# Side-chain replacements in a minibinder against HutX

The target was the bacterial heme utilization carrier protein HutX.

Target sequence: MGLREEIANKLSENGSLTPVELAKEFGVKEYEILQNLPEEIAKAVDANRFDEIIQEVRDWGELLFVKTTPSFIIEFKTKVANGKHMKGYYNFDMKDSPMGGHLKADDIEKIIFVSKKFMGLLSHSIEFYRADGEVIFKLFLSRNEKREILPEQLEAFKKMKARF

Starting minibinder: MTRAERIIRRYEPKVRRVLEPEFRDAVLAALERIVEIVDKGGEAEELIRELKKSGSEIARKAGELGEEVLRDALQ

Predicted structure:
Amino acid sequence: MGLREEIANKLSENGSLTPVELAKEFGVKEYEILQNLPEEIAKAVDANRFDEIIQEVRDWGELLFVKTTPSFIIEFKTKVANGKHMKGYYNFDMKDSPMGGHLKADDIEKIIFVSKKFMGLLSHSIEFYRADGEVIFKLFLSRNEKREILPEQLEAFKKMKARF
Amino acid sequence: MTRAERIIRRYEPKVRRVLEPEFRDAVLAALERIVEIVDKGGEAEELIRELKKSGSEIARKAGELGEEVLRDALQ
């Protein structure tokens, strides 16, 4: 029985399991789980869409940036900084937002639009993965103080996802 | 600030030990829902029971916290 079928069976037993939880259950990276989910939940697009995606999300307002490492989970809520390719990096402009930094854009293998429900709460994210399956970072849609996804961001997310 | 929001603030440190950000809001929302059910004269025990039977370890831990929240909400 292949991994895709095992994931489907596990979800039929417990439909609220998330990709992160499934990765722990199967002893694999989250990236491998996402590749085995329906497009309604996880839609992967080619890394050559990076410039289009990273520039357009700047018009969506503040997003939640998340970088997860074994020892450090970094989160901040900000408009994605403007940036440009220079010297082998996409360089986020620190003067444009607190999200400054240098991304090796050539390391991006897939960009994945993820829509997942956990305990009745739906989350939407754009996630950036290396060829070795390690997450580079994630951008989550924002919520208001009642924990509801901002409607204008959800509309933009759906439109962008549908384009690809 | 609602009563649910005041009660749940006391639990935020425990919830922050949930490792991934995508779980945090869902756990907090479930705990707030427990208080809201009690405040409307309902019984939250079924929601807590469902959480404690979940296949998700994080949801089961939310159910355990939910019992503490329920006790606070009933006081």
């Amino acid at each position: 029985m292949g991994l895709r079928e095992e994931i489907a069976n596990k979800l039929s037993e417990n439909g609220s399991l998330t990709p992160v939880e499934l990765a722990k259950e199967f002893g694999v990276k989250e990236y491998e789980i996402l590749q085995n989910l329906p497009e309604e939940i996880a839609k992967a697009v080619d890394a050559n869409r990076f410039d289009e995606i990273i520039q357009e999300v700047r018009d969506w307002g503040e997003l939640l940036f998340v970088k997860t490492t074994p020892s450090f989970i970094i989160e901040f809520k900000t408009k994605v900084a403007n940036g440009k390719h220079m010297k082998g990096y996409y360089n986020f402009d620190m003067k444009d937002s607190p999200m400054g930094g240098h991304l090796k854009a050539d390391d991006i293998e897939k960009i994945i639009f993820v829509s997942k429900k956990f305990m009745g709460l739906l989350s939407h994210s754009i996630e950036f993965y290396r060829a070795d399956g390690e997450v580079i970072f994630k951008l989550f849609l924002s919520r208001n103080e009642k924990r509801e996804i901002l409607p204008e961001q959800l509309e933009a997310f759906k439109k962008m996802k549908a384009r690809f | 600030m609602t009563r649910a929001e005041r009660i749940i603030r006391r639990y935020e440190p425990k919830v922050r030990r949930v490792l991934e950000p995508e779980f945090r809001d869902a756990v907090l929302a479930a705990l707030e829902r427990i208080v809201e059910i009690v405040d409307k004269g309902g019984e939250a025990e079924e929601l807590i029971r469902e959480l404690k039977k979940s296949g998700s370890e994080i949801a089961r831990k939310a159910g355990e916290l939910g019992e503490e929240v329920l006790r606070d909400a009933l006081q």

All structures and effects on binding described here were inferred by computation, not observed in experiments.

1. The first mutant carried F23Y/A30T/A59V. In the starting binder, F23 lay against target T18 and F118, while A59 rested on target M119 and A30 only grazed it. Once these replacements were made, the predicted interaction was greatly strengthened, and the mutant became the incumbent. Y23 kept the same partners, T30 settled onto M119, and V59 reached both F118 and M119. Fuller coverage of this hydrophobic target loop probably helped, though no single replacement could be credited.

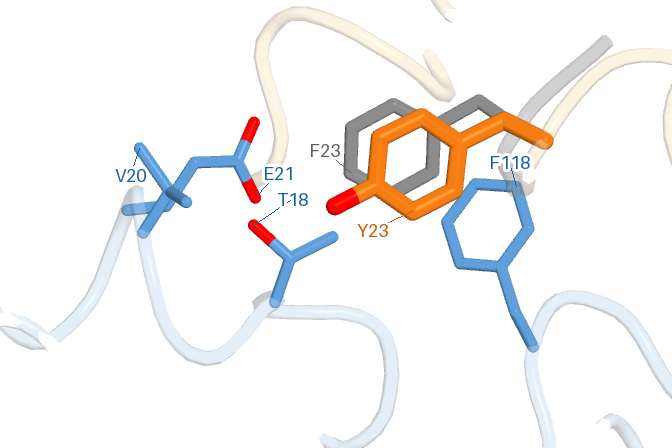
F23Y, with the old side chain gray, the new one orange, and target T18, V20, E21 and F118 blue. In every panel, a dashed line is a polar contact in that particular model; the text follows the consensus of the predictions, so the two can differ.

2. D25W/S56K changed an aspartate salt-bridged to target R143 and R147, and a serine that touched target S16 and L17 and hydrogen-bonded to target E21. The resulting sequence was predicted to bind far more loosely than the incumbent. W25 lay against target L64, F140 and R143, and K56 paired with E21, but the arginine bridges disappeared, as did the binder's backbone hydrogen bonds to E21. The new contacts apparently could not repay those polar losses.

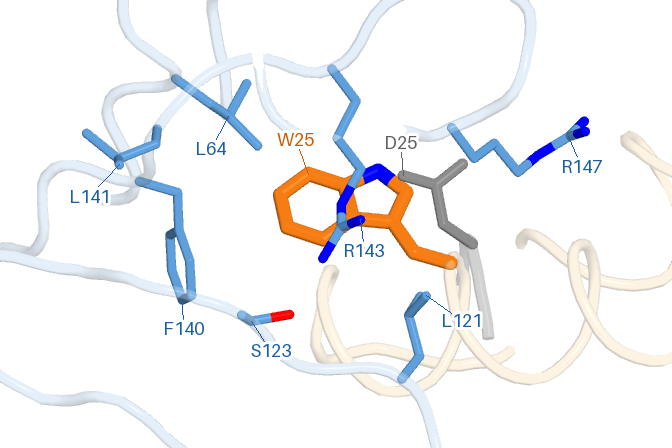
D25W among target L64, F140, R143 and R147.

3. T30H/S56Q altered the threonine on target M119 and the serine bonded to target E21. Taken as a whole, this mutant was expected to bind much less tightly. H30 still met M119, and Q56 hydrogen-bonded to E21 and the backbone of target S16. These local contacts did not explain the decline, although farther away binder P21 slipped off target E75.

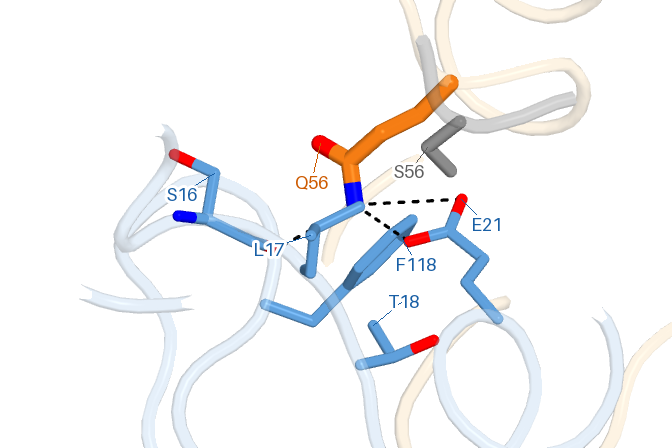
S56Q beside target S16, L17 and E21.

4. In E20Q/E32Q/A62F, the outgoing E20 skimmed target T68 and I73, E32 formed a salt bridge with target R147, and A62 touched target M119. With these replacements, the modelled interaction was severely undermined. Q32 held R147 by a hydrogen bond only, and neither Q20 nor F62 kept a stable contact. Losing the charge pair, the alanine's fit against M119, or both may have been responsible.

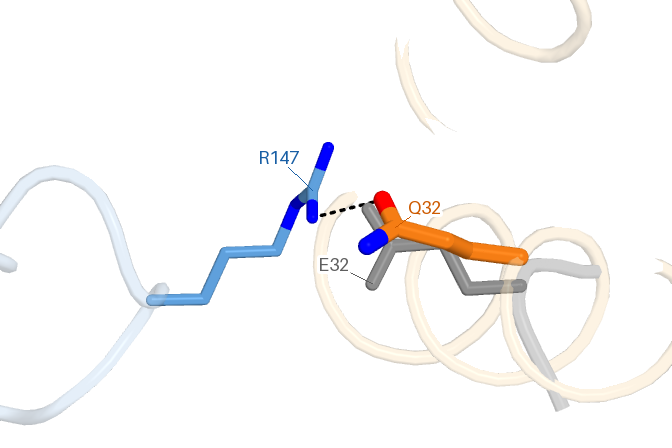
E32Q next to target R147.

5. E32K/S56K put lysines in place of the binder's partners for target R147 and E21. The sequence containing them bound far more loosely in the prediction, and could not be placed reliably on the target. With no contacts to inspect, repulsion between K32 and R147 remained only a plausible explanation.

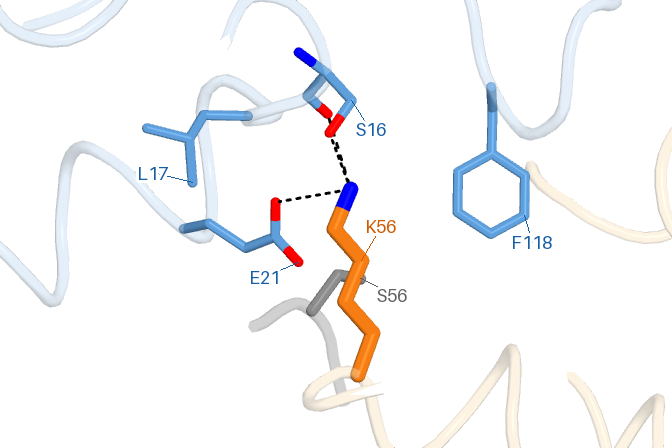
S56K with target S16, L17, E21 and F118.

6. E20R/S56M replaced the glutamate lightly touching target T68 and I73, along with the serine beside target E21. By the calculation, this mutant might well bind about as tightly as the incumbent, which stayed. R20 paired with target E30 but approached the like charges of target K116 and K138, while M56 lay across target V20, E21 and F118. Gains and costs may have cancelled, and binder position 56 evidently had room for a longer side chain.

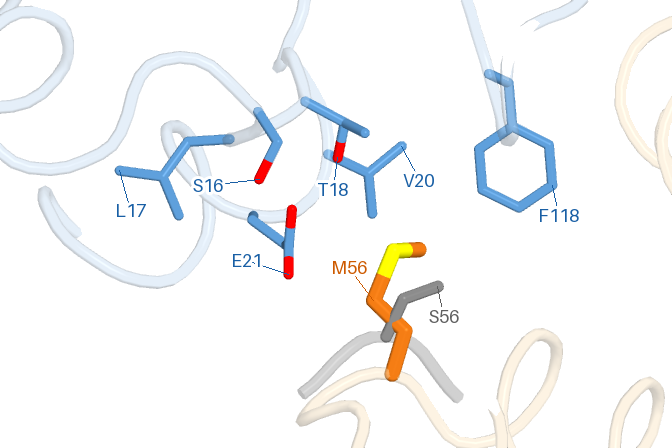
S56M near target V20, E21 and F118.

7. Y23N/A26D/E50V changed the tyrosine on target T18 and F118, the alanine against target F118 and L121, and a glutamate with no lasting target contact. Once these were made, predicted binding fell sharply, and no trustworthy arrangement of the complex emerged. Removing an aromatic ring and bringing a carboxylate to a hydrophobic patch were both likely liabilities.

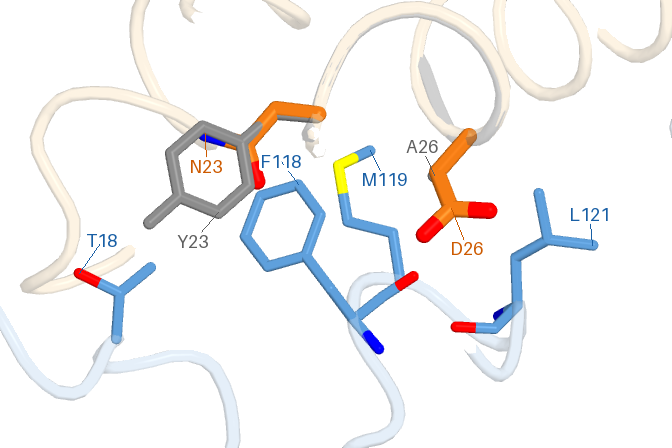
A26D and Y23N, overlaid on the incumbent's pose, with target T18, F118, M119 and L121.

8. P21V/E32Y exchanged the proline nestled against target V66, I73 and E75, and the glutamate paired with target R147. This sequence was computed to bind much more loosely. V21 contacted target L64 and F140 instead, and Y32 leaned on R147 without offering an opposite charge. The lost salt bridge was again a suspect, as was removing a proline that suited the start of the binder's second helix.

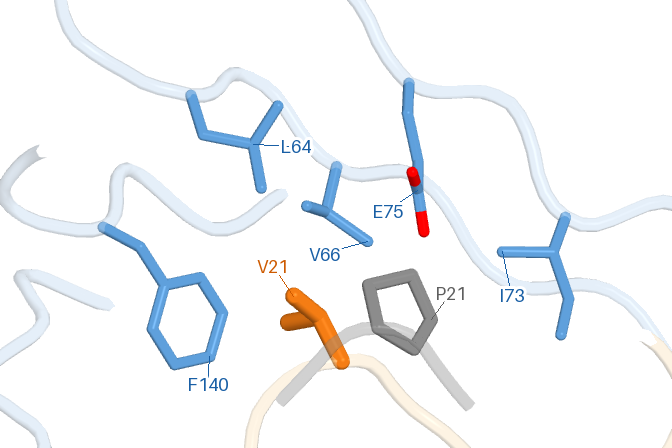
P21V among target L64, V66, I73, E75 and F140.

9. Before E22D/R24L/T30E, binder E22 touched target F140 and paired with target K138, R24 paired with target E75, and T30 sat on target M119. The mutant was predicted to hold the target far less tightly. D22 kept only F140, L24 made no persistent contact, and E30 stayed on M119. Binder R16 and E20 took over the salt bridges, so the cost may have lain in their different geometry or in placing a charge against methionine.

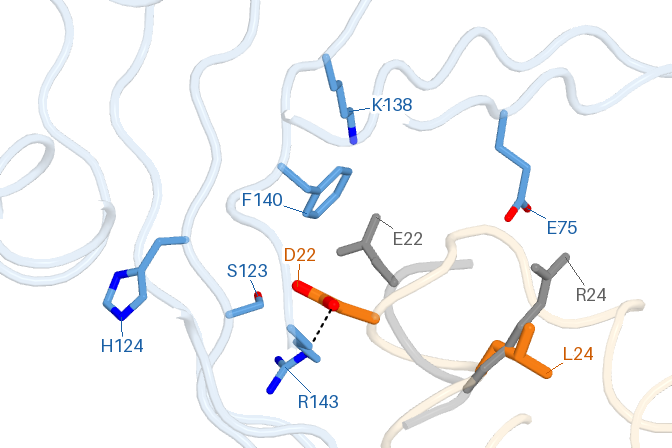
E22D and R24L with target E75, K138 and F140.

10. I58T/G66A altered the binder's fourth helix, where I58 touched target E21 and F118 and bonded to E21 through its backbone, and G66 had no stable target partner. With both replacements made, the predicted interaction was strengthened, and this mutant became the incumbent. T58 retained the backbone bond and the F118 contact while adding a side-chain hydrogen bond to E21. That hydroxyl offered a likely explanation, although A66, still off the interface, may have steadied the helix. Elsewhere, binder S54 bonded to target N14, E20 settled on target I73, and E22 lost its bridge to target K138.

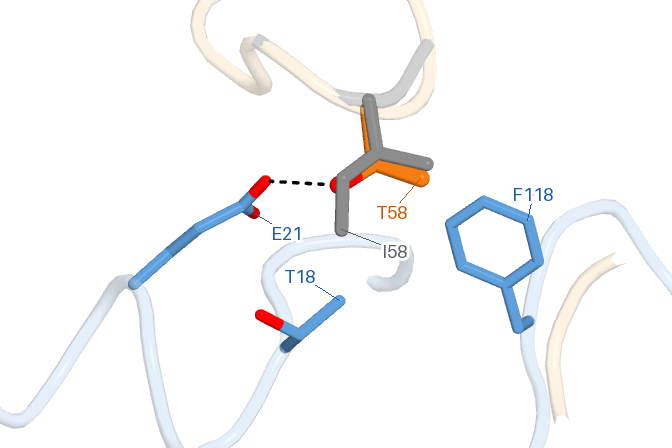
I58T beside target T18, E21 and F118.

11. D25E/A26R lengthened the aspartate bridging target R143 and R147 and the alanine facing target F118 and L121. The sequence containing this pair was expected to bind far more loosely, and its position on the target was uncertain. A large, charged arginine probably suited the alanine's hydrophobic site poorly, though the longer acid could also have contributed.

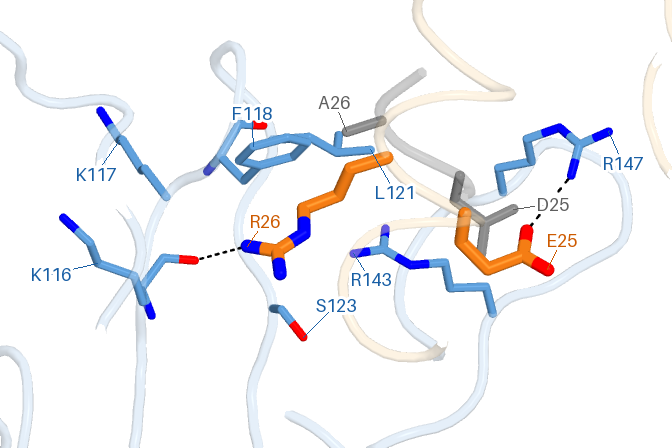
A26R and D25E with target F118, L121, R143 and R147.

12. E20F/E22D/L51I replaced glutamates resting on target I73 and F140, respectively, and a leucine just brushing target M119. Taken together, these gave a mutant predicted to bind much less tightly. F20 and D22 kept the same partners and I51 met M119 more fully, while binder S54 lost its bond to target N14. Such modest contact changes did not account for so large a drop.

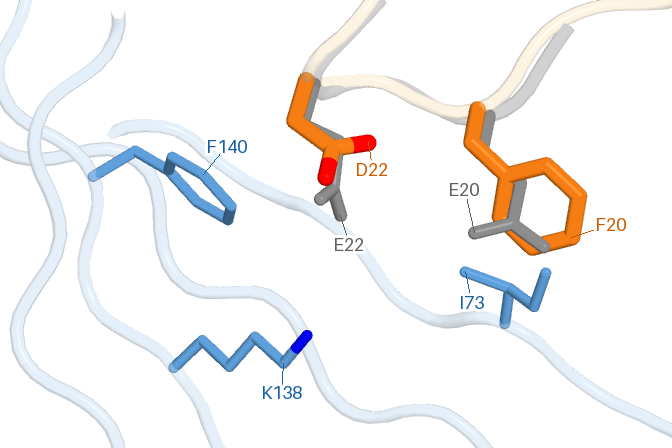
E22D and E20F near target I73, K138 and F140.

13. L51M/L65I changed the leucine at the edge of target M119 and another with no sustained target contact. After these replacements, the modelled interaction was essentially preserved, and the incumbent was retained. M51 rested against M119, while I65 stayed off the target. Extra contact with an already covered methionine seemed to add little.

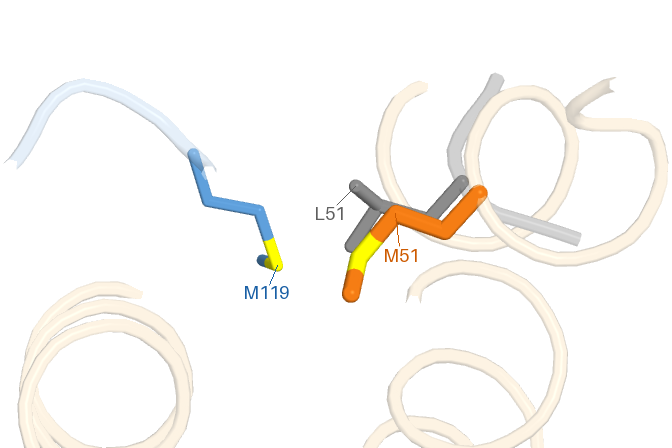
L51M beside target M119.

14. Y23N/A26P/V59M changed binder residues surrounding target F118, which also touched target T18, L121 and M119, respectively. This sequence was computed to bind far more loosely. N23 kept F118 but lost T18, P26 retained the alanine's partners, and M59 extended to target S16. The missing ring and a proline within the helix were plausible costs, but their effects could not be separated from that of M59.

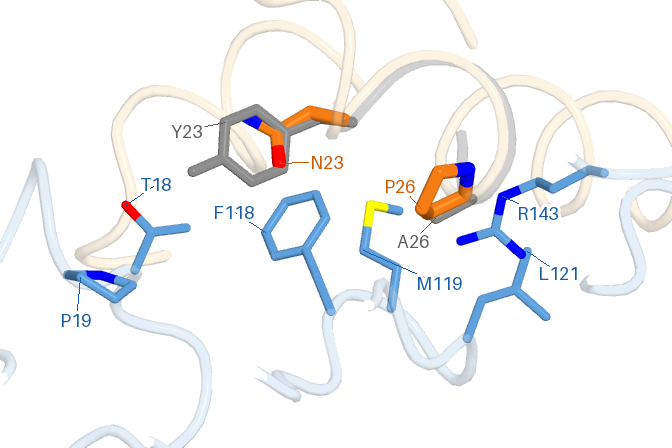
A26P and Y23N with target T18, F118, M119 and L121.

15. Y23N/E57P/T58R replaced the tyrosine on target T18 and F118, a glutamate grazing target E21, and the threonine hydrogen-bonded to E21. The mutant was expected to bind much less tightly than the incumbent, and yielded no dependable binding geometry. It had given up both the ring and the threonine hydroxyl, which probably weakened its hold around F118 and E21.

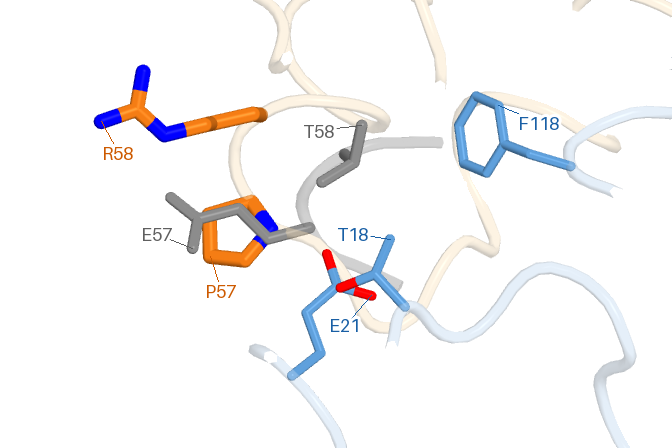
T58R and E57P, overlaid on the incumbent's pose, with target T18, E21 and F118.

16. L19I/L51M involved a loop leucine without a regular target partner and the leucine that scarcely reached target M119. Once both were replaced, predicted binding remained about level, and the incumbent stood. I19 stayed uninvolved, and M51 only skimmed M119. Binder E22 regained its salt bridge with target K138 to no evident benefit, suggesting that this pairing was not decisive.

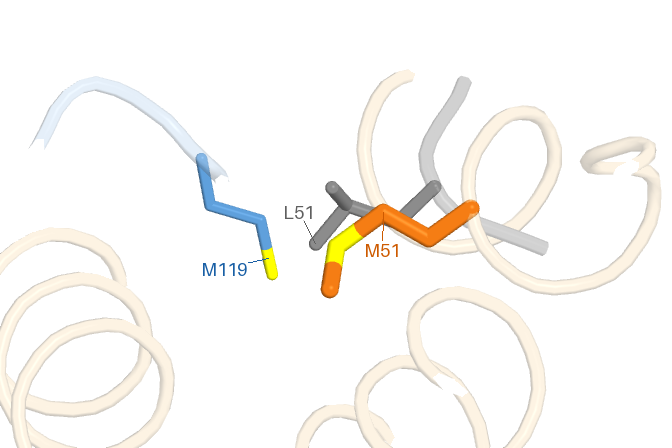
L51M and the neighbouring target M119.

17. In R16I/L28F, the original arginine had no settled target contact, and the leucine lightly touched target R147. The sequence containing these replacements was predicted to bind more loosely. F28 lay against R147 and I16 remained off the target, while binder E20 and S54 lost their contacts with target I73 and N14. Those losses may have outweighed the added packing.

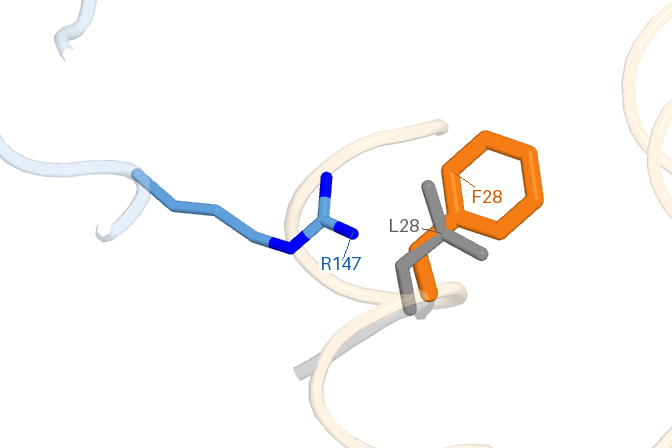
L28F next to target R147.

18. E22R/S54N/V59I changed the glutamate on target F140, the serine bonded to target N14, and the valine on target F118 and M119. As a whole, the mutant was modelled as binding far less tightly. R22 gained a salt bridge to target E127 and a hydrogen bond to target S125, but came close to target K138. N54 kept its bond, and I59 additionally reached target S16. Repulsion from the lysine or excess bulk at binder position 59 may have been to blame.

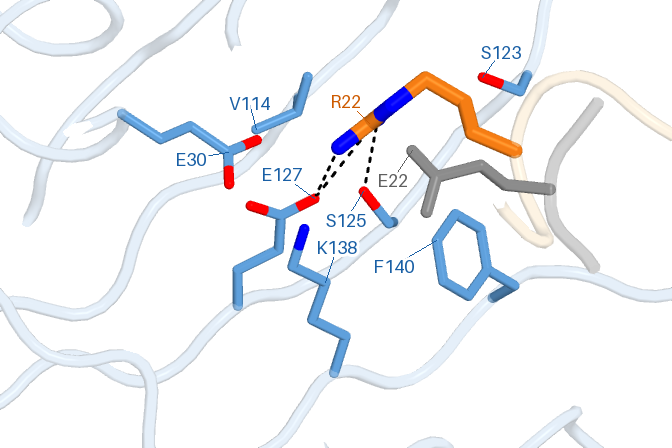
E22R among target S125, E127, K138 and F140.

The best design overall was mutant 10, which carried F23Y/A30T/I58T/A59V/G66A and was predicted, with a confidently modelled interface, to bind far better than the start.

Final sequence: MTRAERIIRRYEPKVRRVLEPEYRDAVLATLERIVEIVDKGGEAEELIRELKKSGSETVRKAGELAEEVLRDALQ

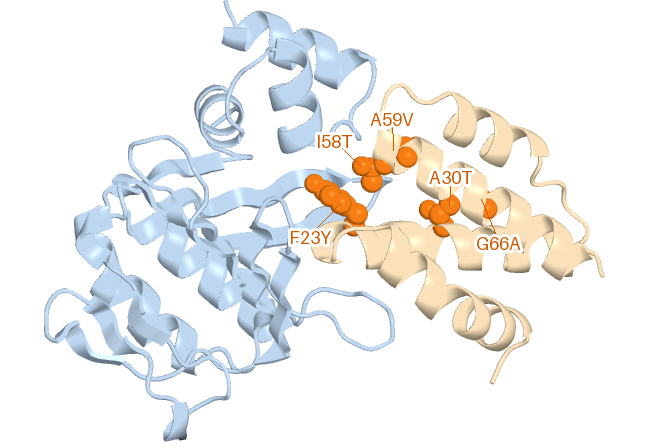
The whole final complex, with the target pale blue, the binder pale orange, and side chains that differ from the start as orange spheres.

The predictions favored a binder that covered target F118, M119 and L121 with closely fitting, uncharged side chains: an aromatic ring at 23, alanines at 26 and 62, threonine at 30 and valine at 59. Around that patch they favored specific polar partners, namely binder D25 for target R143 and R147, E32 for target R147, R24 for target E75, and the hydroxyls of S56 and T58 for target E21. Binder P21 and E22 were best left against the target's strands, whereas methionine was tolerated at 51 and, alongside E20R, at 56.

The predictions disfavored charge or proline at binder position 26, asparagine at 23, larger side chains at 30, 59 or 62, and replacing the acids at 22, 25 or 32. Because every mutant combined replacements, these preferences were inferences from combinations. Added contacts often brought no predicted gain, and the mutants that advanced made small changes that kept the replaced residues' existing partners.